Fitting a nanobody to a RelE/ParE family toxin

An arginine projects from a helix of the target, a type II toxin-antitoxin system RelE/ParE family toxin from Gemmatimonas sp. It shares the binding site with several acidic side chains and a patch of hydrophobic ones.

Target sequence: MALIAEFHPEARAEFDAAMEYYELVRPRLGSAFLAEVQAATAYAQRLPQAGAPVSDDLRRTFIRRFPYYLLYATEATRIYILAVAHFRRRPGYWRSRSGA

Starting nanobody (VHH): EVQLVESGGGLVQPGGSLRLSCAASGFRFFMSDMSWVRQAPGKGLEWIGRISVLGTINYNPSLKSLVTISRDNSKNTLYLQMNSLRAEDTATYYCARDSYRFGSRRPYEIDYWGQGTTVTVSS

The two are predicted to dock like this:
Amino acid sequence: MALIAEFHPEARAEFDAAMEYYELVRPRLGSAFLAEVQAATAYAQRLPQAGAPVSDDLRRTFIRRFPYYLLYATEATRIYILAVAHFRRRPGYWRSRSGA
Amino acid sequence: EVQLVESGGGLVQPGGSLRLSCAASGFRFFMSDMSWVRQAPGKGLEWIGRISVLGTINYNPSLKSLVTISRDNSKNTLYLQMNSLRAEDTATYYCARDSYRFGSRRPYEIDYWGQGTTVTVSS
């Protein structure tokens, strides 16, 4: 069974902000960021255990070409993406998003 | 200027299938959430579903088994695949740009509509 991908509202906001920023930097950079986020998401959907462990129930996978990673939890029918996180954000800033 | 142009409507037999297309221009399509909405003759608007920038899809639960929404950002095109059509699916089908606002009580708001394409399901 394929896992569906769902994004926490704050993760969606982080993605939107980054995509908008990159598209303002130069044409097609925002669409490139989208493509790399989609590729990382698909990878996590296919191989949820391949992501680097962050905690007992959280894993991360890097987004190619950009200084971001996806932080996600694996659930029975979905991966739940808690953050689209810039490398410079404090580790664990997403903790309030988990545990529901 | 924003333009949304639906196509692919027409007459189809009951049990048939139809794919509608919506060509988008005048905005950055890949950065927008998109929705399909329909209106049967003499009835109100019925939301069909939304596909996000990230490709996640939310369907109206009552229509979920009948429709598939997809998008092709390289062609600036939104699609609606409809299967096993019935007379009650006769409607005008609208493509819509569905703006997301983080933190709002109503995070989604349709801010632009196409002109619609008409689907008639009749034997």

Every structure and binding outcome here comes from computation, with nothing measured. Numbering is sequential along each chain and follows no antibody scheme.

In the starting model, that arginine, target R12, forms a salt bridge with binder D33 and lies against binder Y100. In CDR1, R28, F30 and M31 cover the area around target M19 and E23. In CDR2, V53 and L54 meet the patch around target F15, while F102 in CDR3 rests on target P9, E10 and A13. Each variant is built from the current lead, initially this design, and compared with it.

1. Swapping in R28H and V53I is predicted to leave the nanobody a far weaker binder. Beforehand, R28 lies against target E23 and V53 against target F15, M19 and L34. The variant cannot be placed reliably on the target, so its contacts offer no explanation, and neither mutation can be blamed alone.

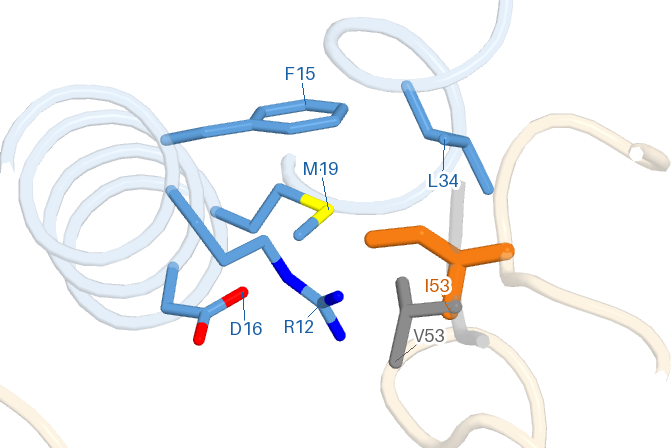
V53I is shown with the old side chain in gray, the new one in orange, and target R12, F15, D16, M19 and L34 in blue. Only one of the repeated predictions is pictured each time, with dashes for its possible hydrogen bonds; only those that persist from model to model count as bonds in the text.

2. The variant with L54Y and Y100W shows greatly reduced predicted binding. In the lead, L54 contacts target F7 and F15, and Y100 contacts target R12. Both replacements are bulkier and may crowd these sites, but no dependable pose emerges to confirm it.

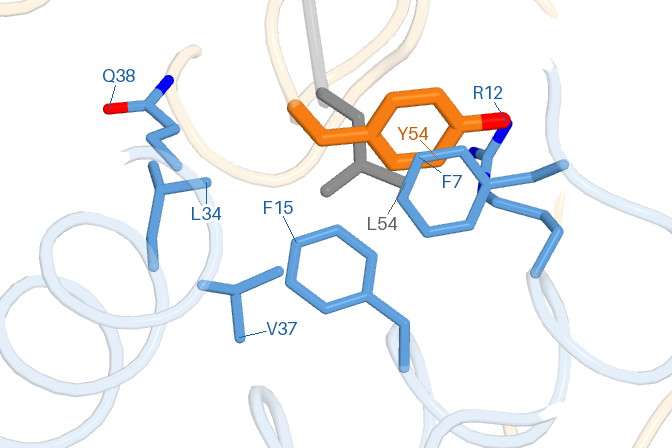
L54Y is shown with target F7, R12, F15, L34, V37 and Q38.

3. Should the binder carry R28K, S52Q, G55L and F102Y, its affinity is expected to rise. K28 adds a salt bridge to target E23, and Q52 hydrogen bonds to target R12, which serine only grazed. L55 reaches target Q38, while Y102 keeps the contacts of phenylalanine. The added interactions plausibly help, though none is isolated. This variant becomes the current lead.

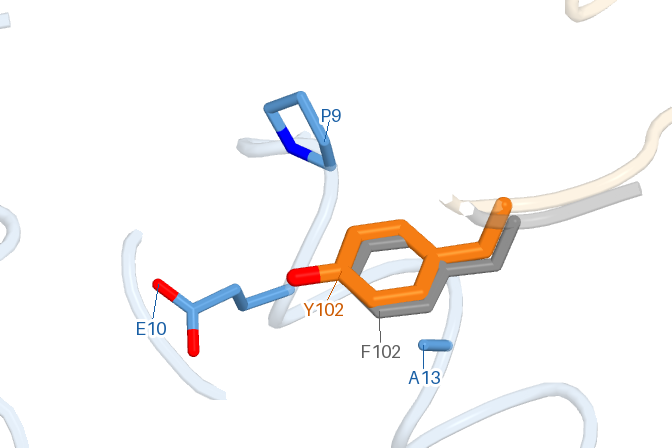
F102Y is shown with target P9, E10 and A13.

4. Introducing F30N, M31V and L54Y is predicted to weaken binding greatly. In the lead, F30 spreads across target M19, E23, G30, S31 and L34, and M31 meets target M19 and E20. Smaller replacements may cover this surface poorly, but the variant has no reliable pose. L54Y again accompanies a large loss, again alongside other mutations.

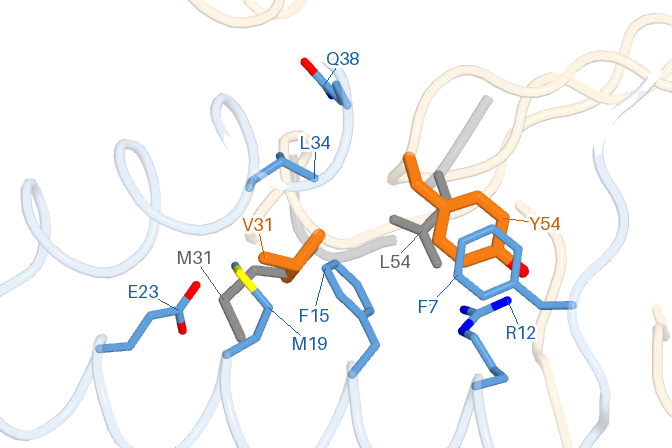
L54Y and M31V are shown with target F7, R12, F15, M19, E23, L34 and Q38.

5. The variant with T56V and E109T shows improved computed binding. Binder position 56 trades a hydrogen bond to the backbone of target A5 for packing against target F7. Valine resembles threonine in shape but is nonpolar, which may suit that aromatic ring. Binder position 109 has no lasting contact either way, although removing its charge could matter. Both mutations enter the current lead.

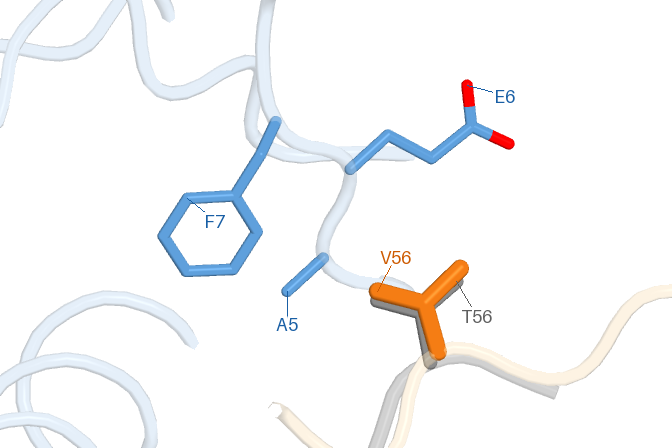
T56V is shown with target A5, E6 and F7.

6. With F30L and V53L, predicted affinity holds roughly steady. L30 only brushes target S31 and L34, and binder K28 and M31 each lose some packing. However, L53 keeps valine's contacts and adds a backbone hydrogen bond to target Q38, binder M31 reaches target G30 and S31, and binder Y108 hydrogen bonds to target R12. Gains and losses may cancel, and the lead stays.

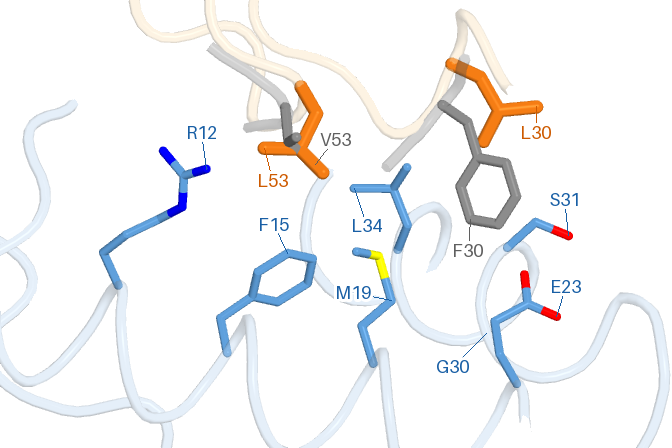
V53L and F30L are shown with target R12, F15, M19, E23, G30, S31 and L34.

7. Swapping in F30Y, L54V, V56L and D98S gives a much weaker binder in the model. Y30 hydrogen bonds to target E23 but leaves target G30, S31 and L34, while the shorter V54 loses target V37. The polar links of binder K28 and Q52 also vanish. These losses apparently outweigh wider packing by L56 and a new hydrogen bond from Y102 to target D16. Binder position 98 makes no lasting contact.

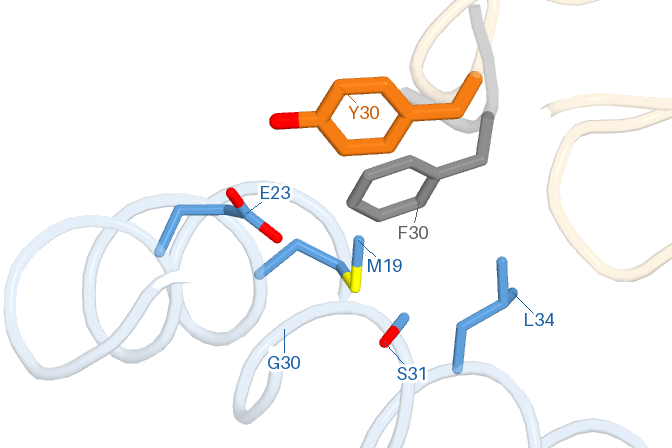
F30Y is shown with target M19, E23, G30, S31 and L34.

8. The variant with K28H and M31Y shows sharply reduced predicted binding. Y31 keeps methionine's partners, but H28 loses target E23 and binder F30 slips off target G30. Histidine is shorter than lysine and mostly uncharged, so the missing salt bridge is a plausible cause, though the bulk of Y31 may contribute.

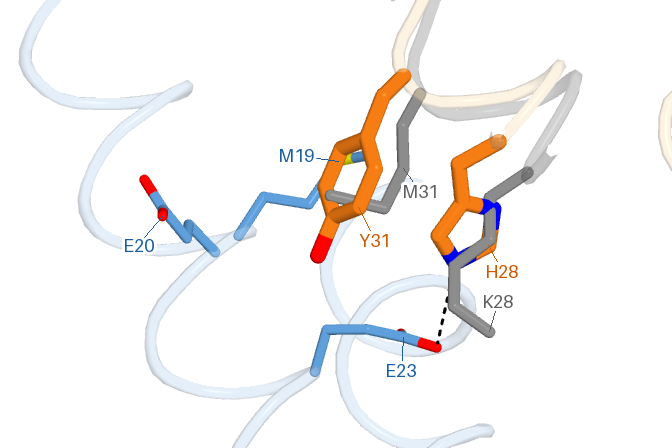
M31Y and K28H are shown with target M19, E20 and E23.

9. Should the binder carry K28R, L54I, V56T and Y102F, its affinity is expected to fall. R28 scarcely reaches target E23, I54 loses target V37, and T56 gives up target F7. F102 keeps the same partners as tyrosine, so the other three mutations look the likelier causes.

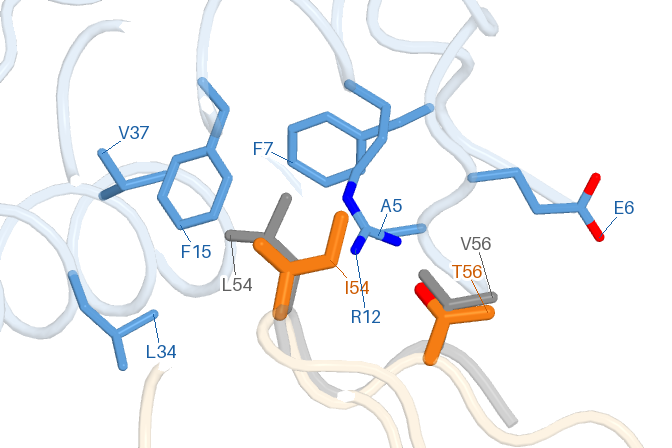
L54I and V56T are shown with target A5, E6, F7, R12, F15, L34 and V37.

10. Introducing F30V, D33E, L54A and Y108H is predicted to leave a far weaker binder. Two hydrophobic contact residues shrink, the acid paired with target R12 lengthens, and a tyrosine that grazed the same arginine is replaced. Lost packing is a reasonable guess, but the variant's placement is too uncertain to tell.

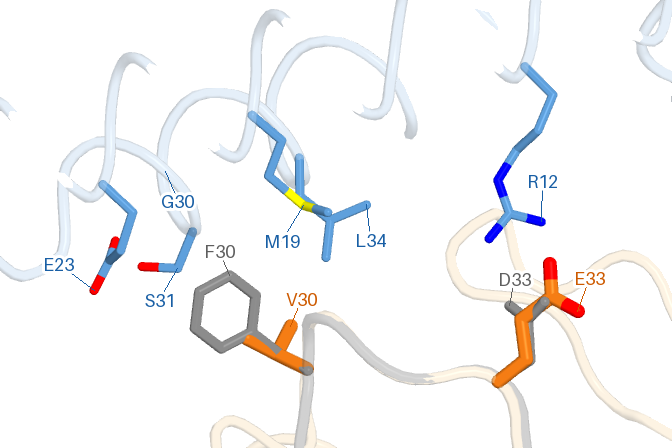
F30V and D33E are shown with target R12, M19, E23, G30, S31 and L34, with the variant laid onto the earlier design's pose.

11. The variant with L55T and Y100E shows reduced computed binding. Binder position 55 only skims target Q38, before and after. Glutamate might seem a natural partner for target R12, yet E100 makes no stable contact, and binder Y102 loses target E10 and A13. The ring of Y100 may both rest on the arginine and steady CDR3.

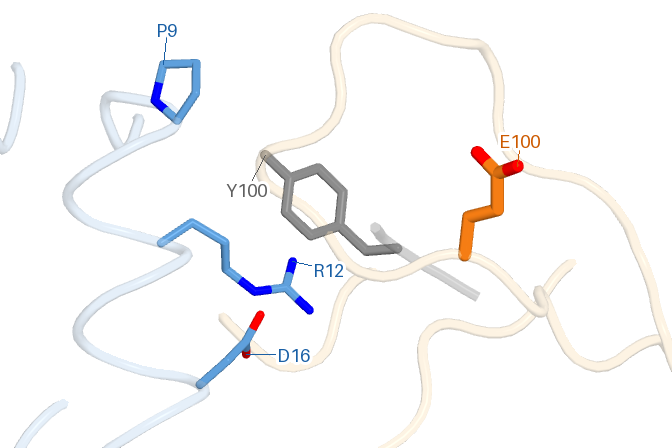
Y100E is shown with target P9, R12 and D16.

12. With K28R, Q52S and T109Y, predicted affinity falls. R28 preserves the salt bridge to target E23 here, but S52 loses the hydrogen bond to target R12, and binder L54 parts from target V37. Y109 finds no steady partner. The two lost contacts may contribute, though no single mutation is isolated.

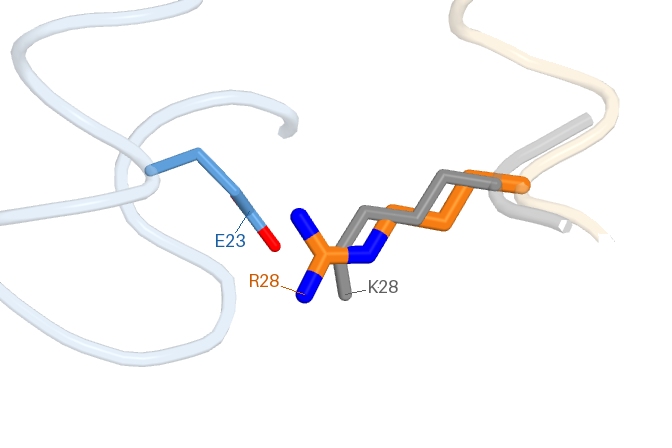
K28R is shown with target E23.

13. Swapping in F30M and L54R is expected to weaken binding greatly. A flexible chain replaces the broad ring of F30, and a charge arrives where L54 met target F7, F15 and V37. Burying arginine there would probably be costly, but the model gives no trustworthy pose.

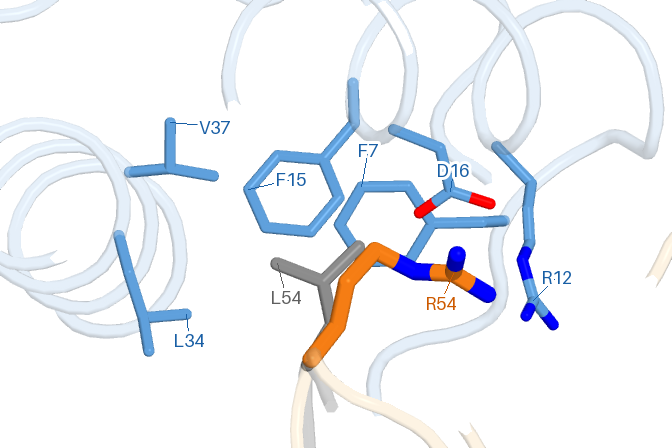
L54R is shown with target F7, R12, F15, D16, L34 and V37.

14. The variant with F30L, Y100N and Y102R shows greatly reduced modelled binding. Neither N100 nor R102 holds the target, L30 covers less than phenylalanine, K28 loses target E23, and V53 loses target M19. Since F30L is tolerated alongside V53L in variant 6, suspicion falls mainly on removing the CDR3 rings.

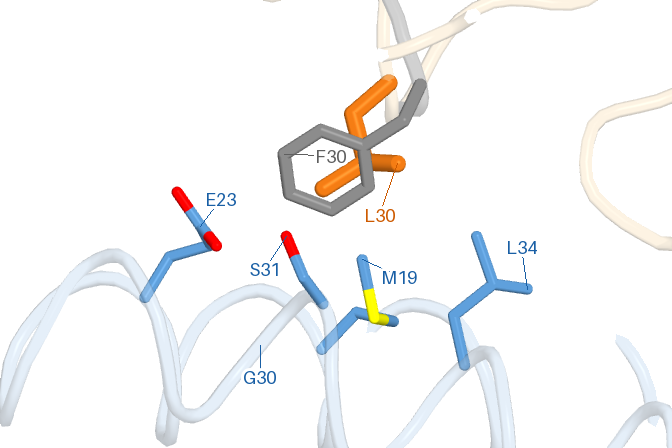
F30L is shown with target M19, E23, G30, S31 and L34.

15. Should the binder carry S32Y, V53P and V56T, its affinity is predicted to fall steeply. P53 gains a backbone hydrogen bond to target Q38 but leaves target F15 and M19, and T56 loses target F7. In CDR3, Y100 and Y102 lose packing despite a new salt bridge from binder R101 to target E20. Y32 has no lasting target contact, but its bulk might displace that loop.

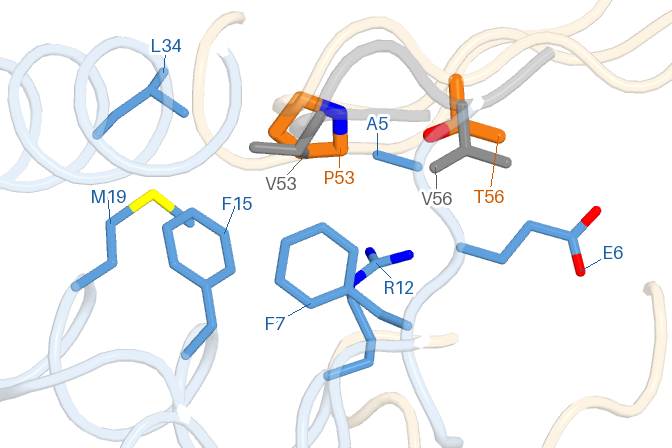
V53P and V56T are shown with target A5, E6, F7, R12, F15, M19 and L34.

16. Introducing Q52S, V53P and S99V is predicted to give a stronger binder. S52 gives up the hydrogen bond to target R12, P53 exchanges its packing for a backbone hydrogen bond to target Q38, and V99 has no steady target contact. These contacts do not readily explain the gain; proline or valine may favor a suitable loop shape. Q52S and V53P each appear earlier in weaker variants, so their companions seem to matter. All three mutations enter the current lead.

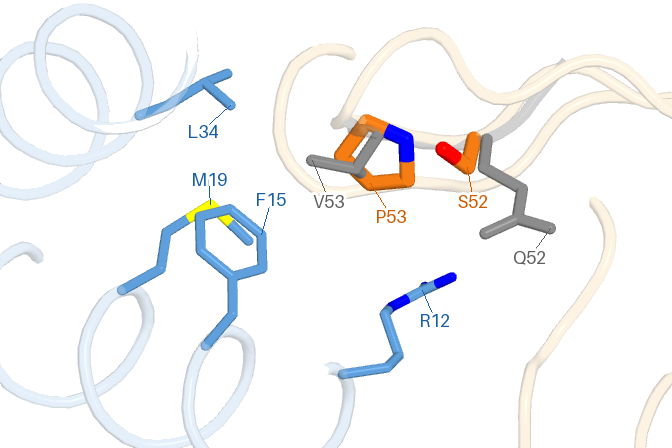
V53P and Q52S are shown with target R12, F15, M19 and L34.

Variant 16 is the best design overall, with a confidently modelled interface and far better predicted binding than the start. It carries R28K, V53P, G55L, T56V, S99V, F102Y and E109T, while position 52 has returned to serine.

Final sequence: EVQLVESGGGLVQPGGSLRLSCAASGFKFFMSDMSWVRQAPGKGLEWIGRISPLLVINYNPSLKSLVTISRDNSKNTLYLQMNSLRAEDTATYYCARDVYRYGSRRPYTIDYWGQGTTVTVSS

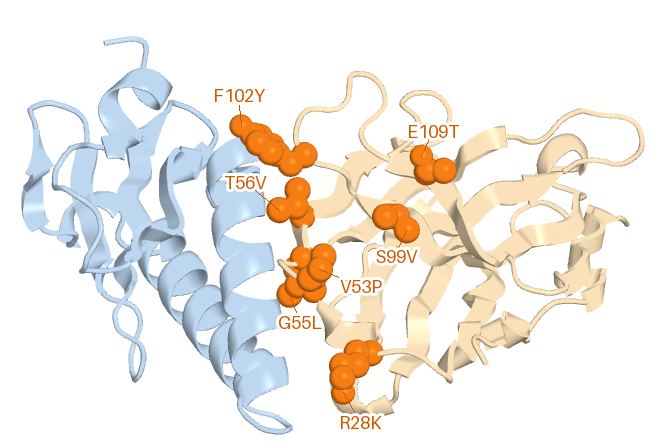
The final complex is shown with the target in pale blue, the binder in pale orange, and side chains that differ from the start as orange spheres.

The predictions favor a binder that covers the target's hydrophobic patch and pairs with the charges beside it. In CDR1, that means lysine at 28 for target E23, phenylalanine at 30 spanning target M19 and L34, methionine at 31 against target M19 and E20, and aspartate at 33 for target R12. In CDR2, they favor leucine at 54 against target F7, F15 and V37, and valine at 56 against target F7. Proline at 53 can offer a backbone hydrogen bond to target Q38, though its value seems to depend on context. In CDR3, they favor aromatic rings at 100 and 102, lying on target R12 and on target P9, E10 and A13, respectively.

The predictions disfavor histidine at binder position 28, threonine at 56, smaller, aromatic or charged residues at 54, and nonaromatic polar replacements at 100 and 102. Because every variant combines mutations, each of these preferences remains an inference.